Student: The target is L-dopachrome isomerase from Panagrolaimidae: MPVVVFSTDRQLPKEFDQKFVEFLGKTLNKPPENIFVKINDNQRLTLGGTQSPQGTAILEIKAVGIFNPVSNAEFSQKISEHLSEEIQIPPQRILIEFIDLNPSFVGKAGTTIEKLLSRQ

The starting nanobody, numbered sequentially, is: EVQLVESGGGTVQPGGSLRLSCEVSGTSFKILYMGWDRQAPGKQRELVATINVKGIINYADSVKGRFAISRDKDKNTVYLEMNNLKPEDTAVYYCDVLAADRPRKEFIESWGQGTQVTVSS

Co-folded model of the target and the binder:
Amino acid sequence: MPVVVFSTDRQLPKEFDQKFVEFLGKTLNKPPENIFVKINDNQRLTLGGTQSPQGTAILEIKAVGIFNPVSNAEFSQKISEHLSEEIQIPPQRILIEFIDLNPSFVGKAGTTIEKLLSRQ
Amino acid sequence: EVQLVESGGGTVQPGGSLRLSCEVSGTSFKILYMGWDRQAPGKQRELVATINVKGIINYADSVKGRFAISRDKDKNTVYLEMNNLKPEDTAVYYCDVLAADRPRKEFIESWGQGTQVTVSS
Repeated sequence: MPVVVFSTDRQLPKEFDQKFVEFLGKTLNKPPENIFVKINDNQRLTLGGTQSPQGTAILEIKAVGIFNPVSNAEFSQKISEHLSEEIQIPPQRILIEFIDLNPSFVGKAGTTIEKLLSRQ
Repeated sequence: EVQLVESGGGTVQPGGSLRLSCEVSGTSFKILYMGWDRQAPGKQRELVATINVKGIINYADSVKGRFAISRDKDKNTVYLEMNNLKPEDTAVYYCDVLAADRPRKEFIESWGQGTQVTVSS
């Protein structure tokens, strides 16, 4: 159950959301219907105090049990490639935080992810 | 190594038109987008336009409606049609490309040497 917060100073077309969720599903190997996405477009973002007309992006990707140094390098490459191709943000202006979640510290459906997983 | 060759610059009167082209050559790579920047004397380099392989385009506000970027779908060539040129469009125009080197998990950003565009009355 990934939770993704995507912030950018670019204005994103509405069609971006569906493409992004499908891309995240393939990249993270998770069902797209189980991916929560928060999109903050038109944000004031700087790198080193400067803005760029090509844009800037900060992503927080939170998930249970899929992050390690090897997979994170692959995720970073694939996500940066996707964003550069789709919306022309240069990779040097894309920052990605990978956050490993403890399933007992994540609430969903009135309970925790840990309890939901133990019912299987 | 990626190499870029710009052409088509020159001197025109205000209201005139020019067409710039840029050919990209080098090792095999996946092009993510191509584009044009410009730098006027005493000013910072600024974005003019970008285009990705699917034809999605981004323009600087100062050139919207006057400039048109396009690419040759069969070649790694990008064009900039510049119409209704104004003195403030005078600059060196640089072609750029962003590509992915997937085997090395690296990105390659390259610029050409630039081509001069001068708009004088």

Tutor: All structures and effects here are computed, not measured experimentally.

Student: What does N52D/L98P do to the nanobody?

Tutor: It is expected to reduce affinity sharply, leaving no reliable binding pose. N52 in CDR2 hydrogen-bonds to the backbone of target E85, and L98 in CDR3 rests on target P91. Aspartate brings negative charge to an acidic patch and proline constrains the backbone, so either could be responsible.

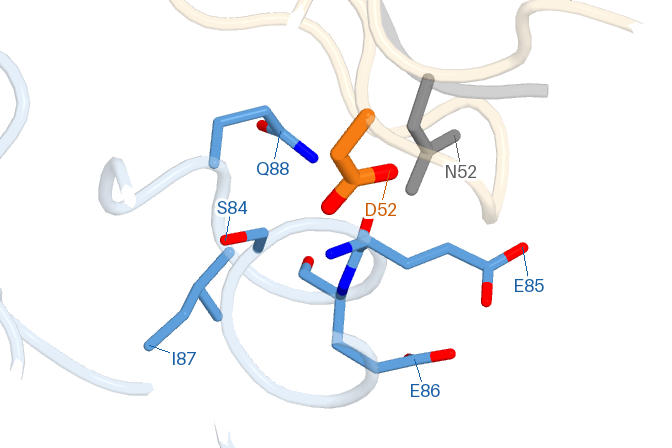
N52D overlaid on the earlier pose near target S84 to Q88, with the old side chain gray, the new orange and target residues blue. Here and below, any dashes link polar atoms that lie close in one sampled model; the description keeps to bonds found in a majority of the models.

Student: And L32N/N58W?

Tutor: A large drop in affinity is predicted, with no dependable pose. L32 in CDR1 lies against the target's helical E81 and E85, probably covering their hydrocarbon stems, which asparagine would do poorly. N58 in CDR2 only grazes target R10, P53 and Q88, and tryptophan may not fit there.

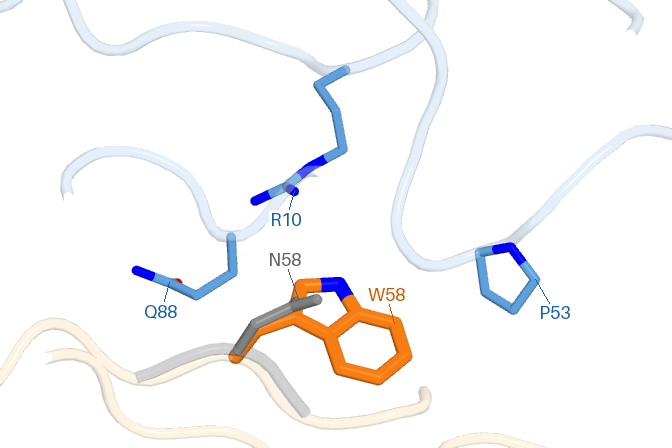
N58W overlaid on the earlier pose, with target R10, P53 and Q88.

Student: What about L32K/L98H?

Tutor: This too should greatly reduce affinity, and its placement is uncertain. Lysine might seem to suit target E81 and E85, but both edits replace a packing leucine with something more polar, perhaps costing more than charge attraction returns.

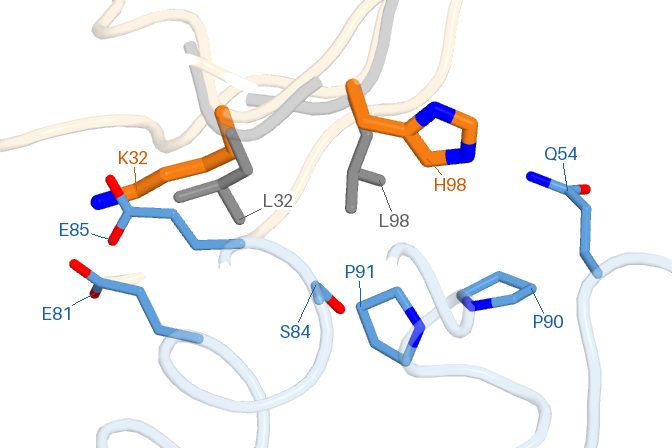
L32K/L98H overlaid on the earlier pose, with target residues including E81, E85 and P91.

Student: How does K30N/F107H fare?

Tutor: Expected affinity falls steeply, and no convincing pose emerges. K30 in CDR1 forms salt bridges with target E81 and E85, which asparagine cannot. F107 in CDR3 covers target Q77, S80, E81 and P91, a patch that the smaller, more polar histidine may fill less well.

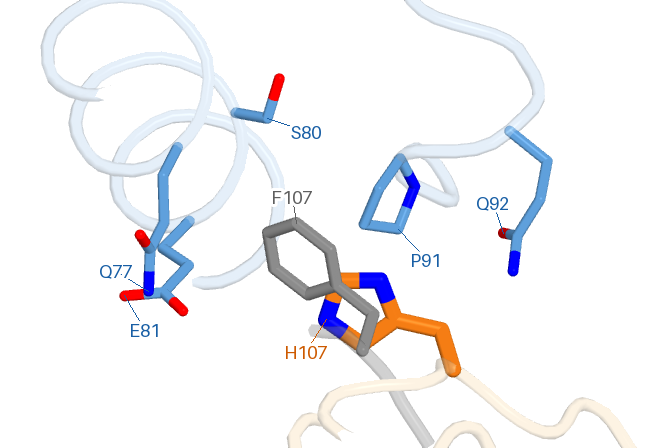
F107H with target Q77, S80, E81, P91 and Q92.

Student: What happens with I56N/E109R?

Tutor: It is expected to enhance affinity and becomes the running best. In CDR3, E109's hydrogen bond to target Q92 gives way to one from R109 to target Q54. Position 56 in CDR2 only brushes target E86 and Q88 either way. Meanwhile, binder Y33 and L47 lose their contacts with Q54, and binder K105 leaves target E74. The contacts alone don't explain the gain, though positive charge may suit this acidic face.

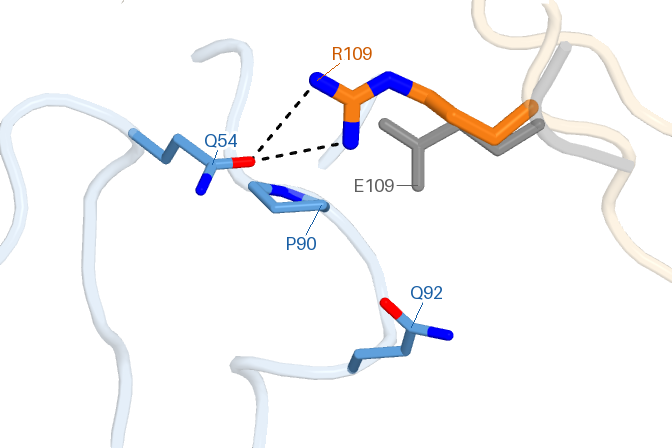
E109R with target Q54, P90 and Q92.

Student: From there, what does N56V/R109Q do?

Tutor: The prediction is reduced affinity. Glutamine loses the charge and the hydrogen bond to target Q54, merely skimming Q54 and Q92. V56 stays as peripheral as N56, so position 109 seems the likelier cause.

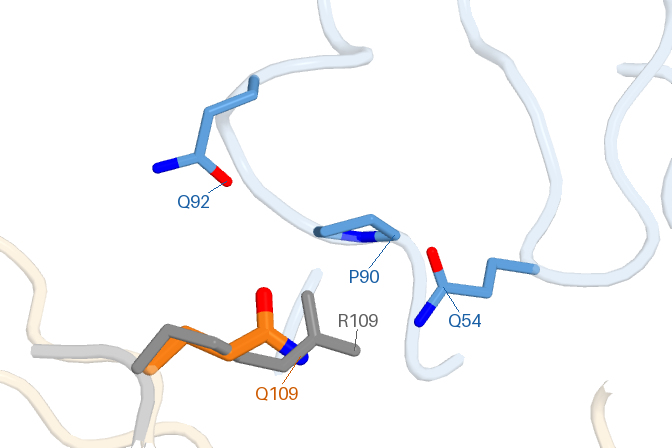
R109Q with target Q54, P90 and Q92.

Student: And L32F/Y33N?

Tutor: Affinity is expected to fall markedly, with no trustworthy pose. In the running best, L32 sits on target E81, S84 and E85, with its CDR1 neighbor Y33 on S84 and Q88. Phenylalanine may crowd the helix, while asparagine removes a broad ring.

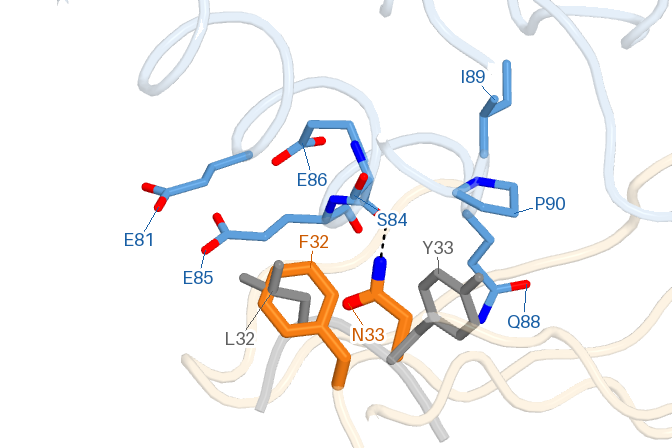
L32F/Y33N with target residues including E81, S84, E85 and Q88.

Student: What about K54R/F107N?

Tutor: It should reduce affinity severely, and the pose becomes unreliable. K54 in CDR2 pairs with target E86 but lies near the like-charged K19, and arginine keeps that charge. F107N is the more drastic edit, removing the ring from target Q77, S80, E81 and P91, though its effect isn't isolated.

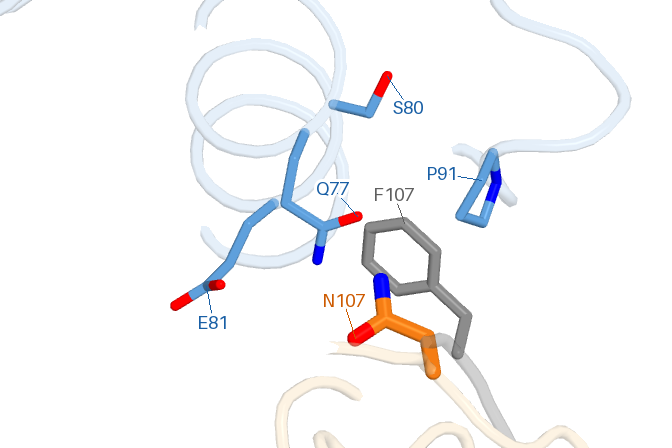
F107N overlaid on the earlier pose, with target Q77, S80, E81 and P91.

Student: How does N56I/R109Q compare?

Tutor: Predicted affinity is lower than for the running best. The restored I56 hardly reaches target E86 and Q88, and Q109 has no lasting contact, although binder K105 regains target E74. Both R109Q mutants lose ground, but both also put a hydrophobic residue at 56, so the causes remain entangled.

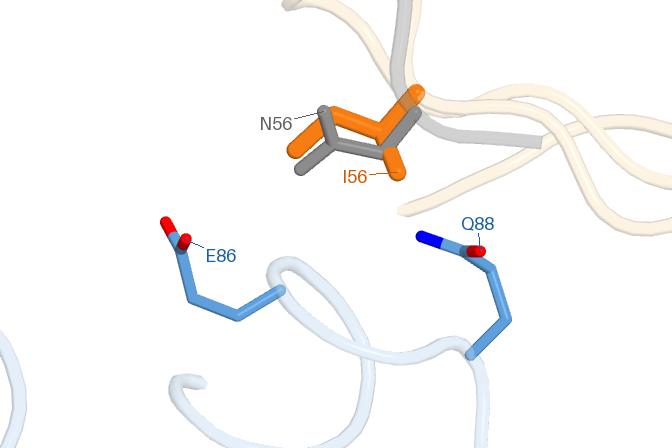
N56I with target E86 and Q88.

Student: What does I57M/R102H do?

Tutor: This mutant is expected to enhance affinity, making it the running best. In CDR3, R102's salt bridge to target E81 is replaced by H102 both hydrogen-bonding to E81 and packing against it. A compact ring may fit here better than a long, flexible charged chain. Position 57 in CDR2 only grazes target Q88 before and after.

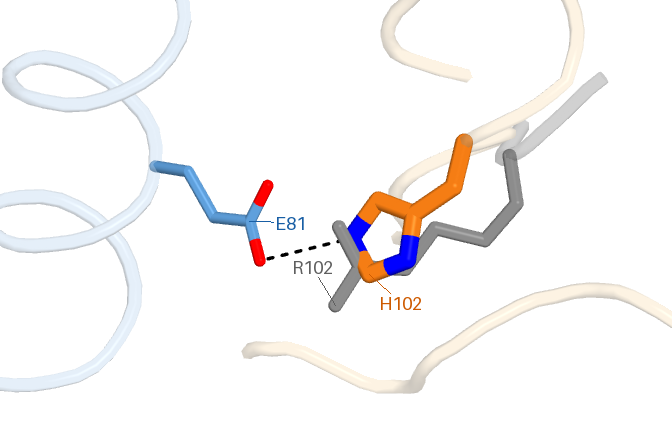
R102H with target E81.

Student: And Y33E/R109Y?

Tutor: A large loss of affinity is expected, with no settled pose. Y33E replaces the ring on target S84 and Q88 with a negative charge near the acidic helix. R109 now only skims target Q54 and P90, but tyrosine removes its positive charge, which could add to any repulsion.

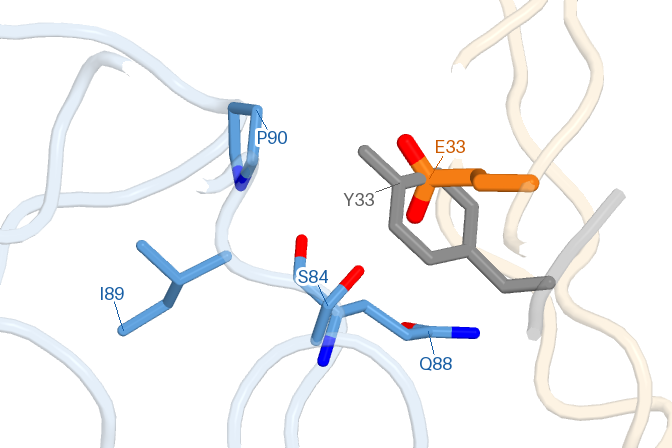
Y33E with target S84, Q88, I89 and P90.

Student: What comes of K54Y/N58Y?

Tutor: It should enhance affinity, and it takes over as the running best. Y54 gives up the salt bridge to target E86 but packs against E85 and E86, with no charge to oppose K19. Where N58 made only glancing contact, Y58 lies against target R10, I87 and Q88 and hydrogen-bonds to the Q11 backbone. Binder I51 also gains a backbone hydrogen bond to target Q88, and binder N56 now meets target P13. This broader CDR2 footprint plausibly explains the gain.

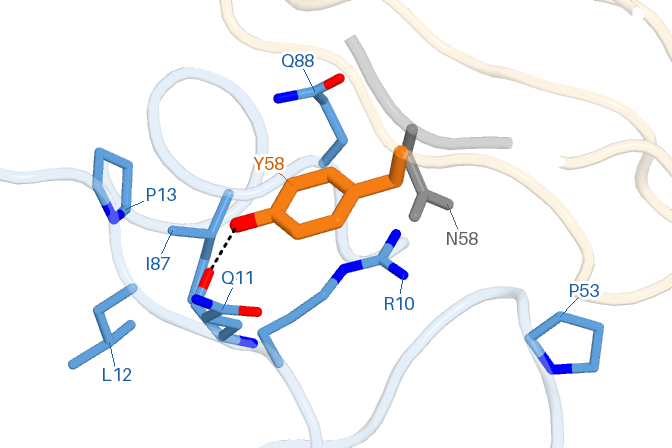
N58Y with target residues including R10, Q11, I87 and Q88.

Student: What about L32N/Y54M?

Tutor: Expected affinity drops sharply, and no pose is well supported. The edits remove leucine from target E81, S84 and E85 and the tyrosine ring from E85 and E86, probably weakening two neighboring holds on one helix.

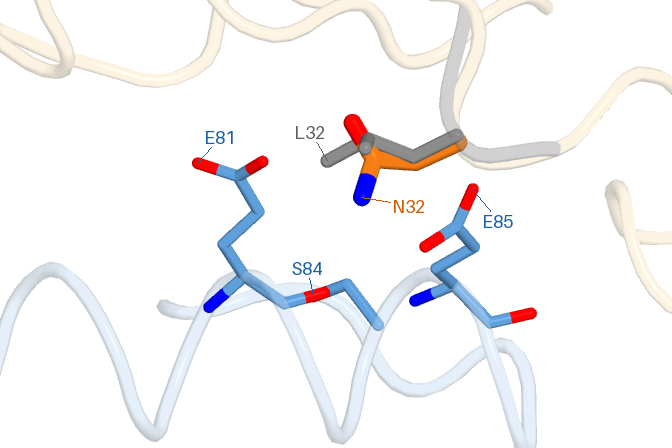
L32N overlaid on the earlier pose, with target E81, S84 and E85.

Student: How does I51F/R109K do?

Tutor: It is expected to reduce affinity greatly, leaving the pose in doubt. I51 in CDR2 bonds to target Q88 through its backbone, which a bulkier side chain might displace. Lysine keeps the charge at 109, where contact with target Q54 and P90 is faint. That suggests I51F, but the contacts don't settle it.

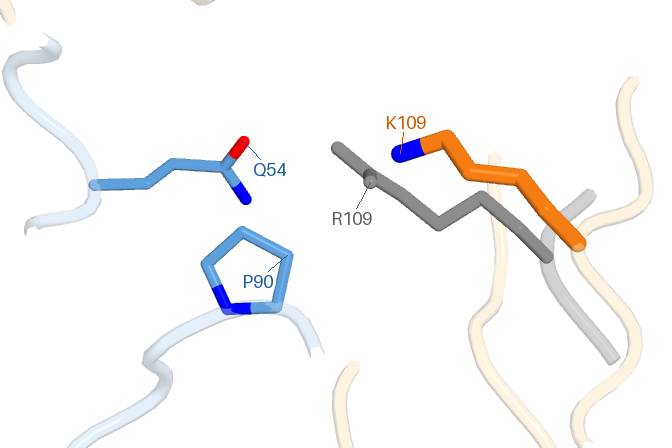
R109K with target Q54 and P90.

Student: And L32A/T50L?

Tutor: The predictions give much lower affinity and no credible pose. Alanine is probably too short to cover target E81, S84 and E85. T50 in CDR2 packs against target Q88 and hydrogen-bonds to it, using a hydroxyl that leucine lacks.

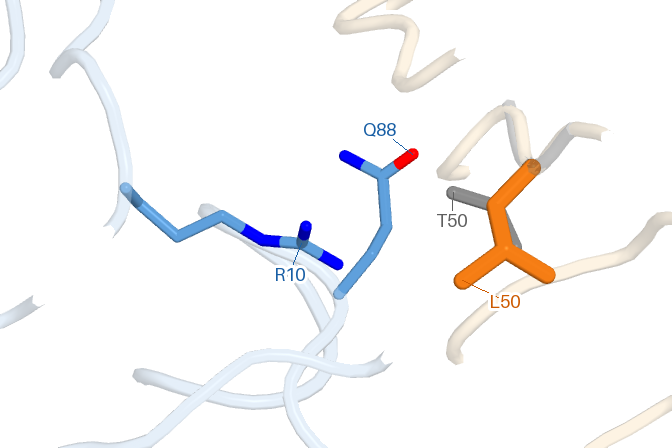
T50L overlaid on the earlier pose, with target R10 and Q88.

Student: Which design is best overall?

Tutor: The one carrying K54Y/I56N/I57M/N58Y/R102H/E109R. It has a confidently modelled interface and is expected to enhance affinity greatly over the start: EVQLVESGGGTVQPGGSLRLSCEVSGTSFKILYMGWDRQAPGKQRELVATINVYGNMYYADSVKGRFAISRDKDKNTVYLEMNNLKPEDTAVYYCDVLAADHPRKEFIRSWGQGTQVTVSS

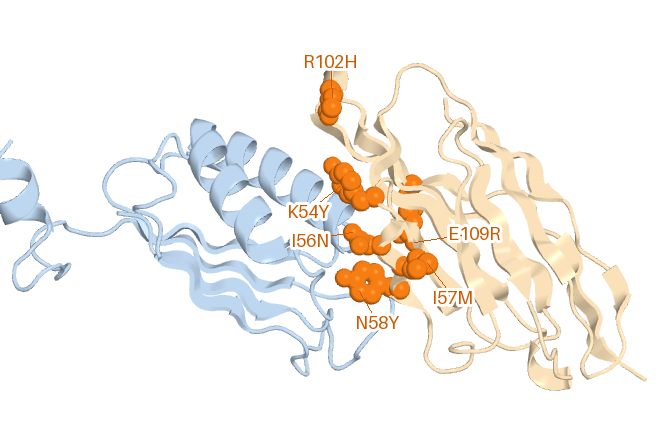
The final complex, with the target pale blue, the binder pale orange and the changed side chains as orange spheres.

Student: What does this target want from a binder?

Tutor: The predictions favor covering its acidic helix with well-fitted side chains: positive K30 at E81 and E85, aliphatic L32 alongside, and rings at binder positions 33, 54, 102 and 107. Around target Q88, they favor small hydrogen-bonding T50 and N52, an undisturbed I51, and Y58 reaching toward R10 and Q11. Binder L47 and L98 supply hydrophobic contact at target P53 and P91. N56 with R109 is favored at the edge, for less clear reasons.

They disfavor replacing L32, trading Y33 or F107 for smaller polar residues, and adding negative charge near the helix. Salt bridges are not all essential, since two give way to packing rings in improved mutants. Because every edit comes paired, these preferences for individual positions remain inferences.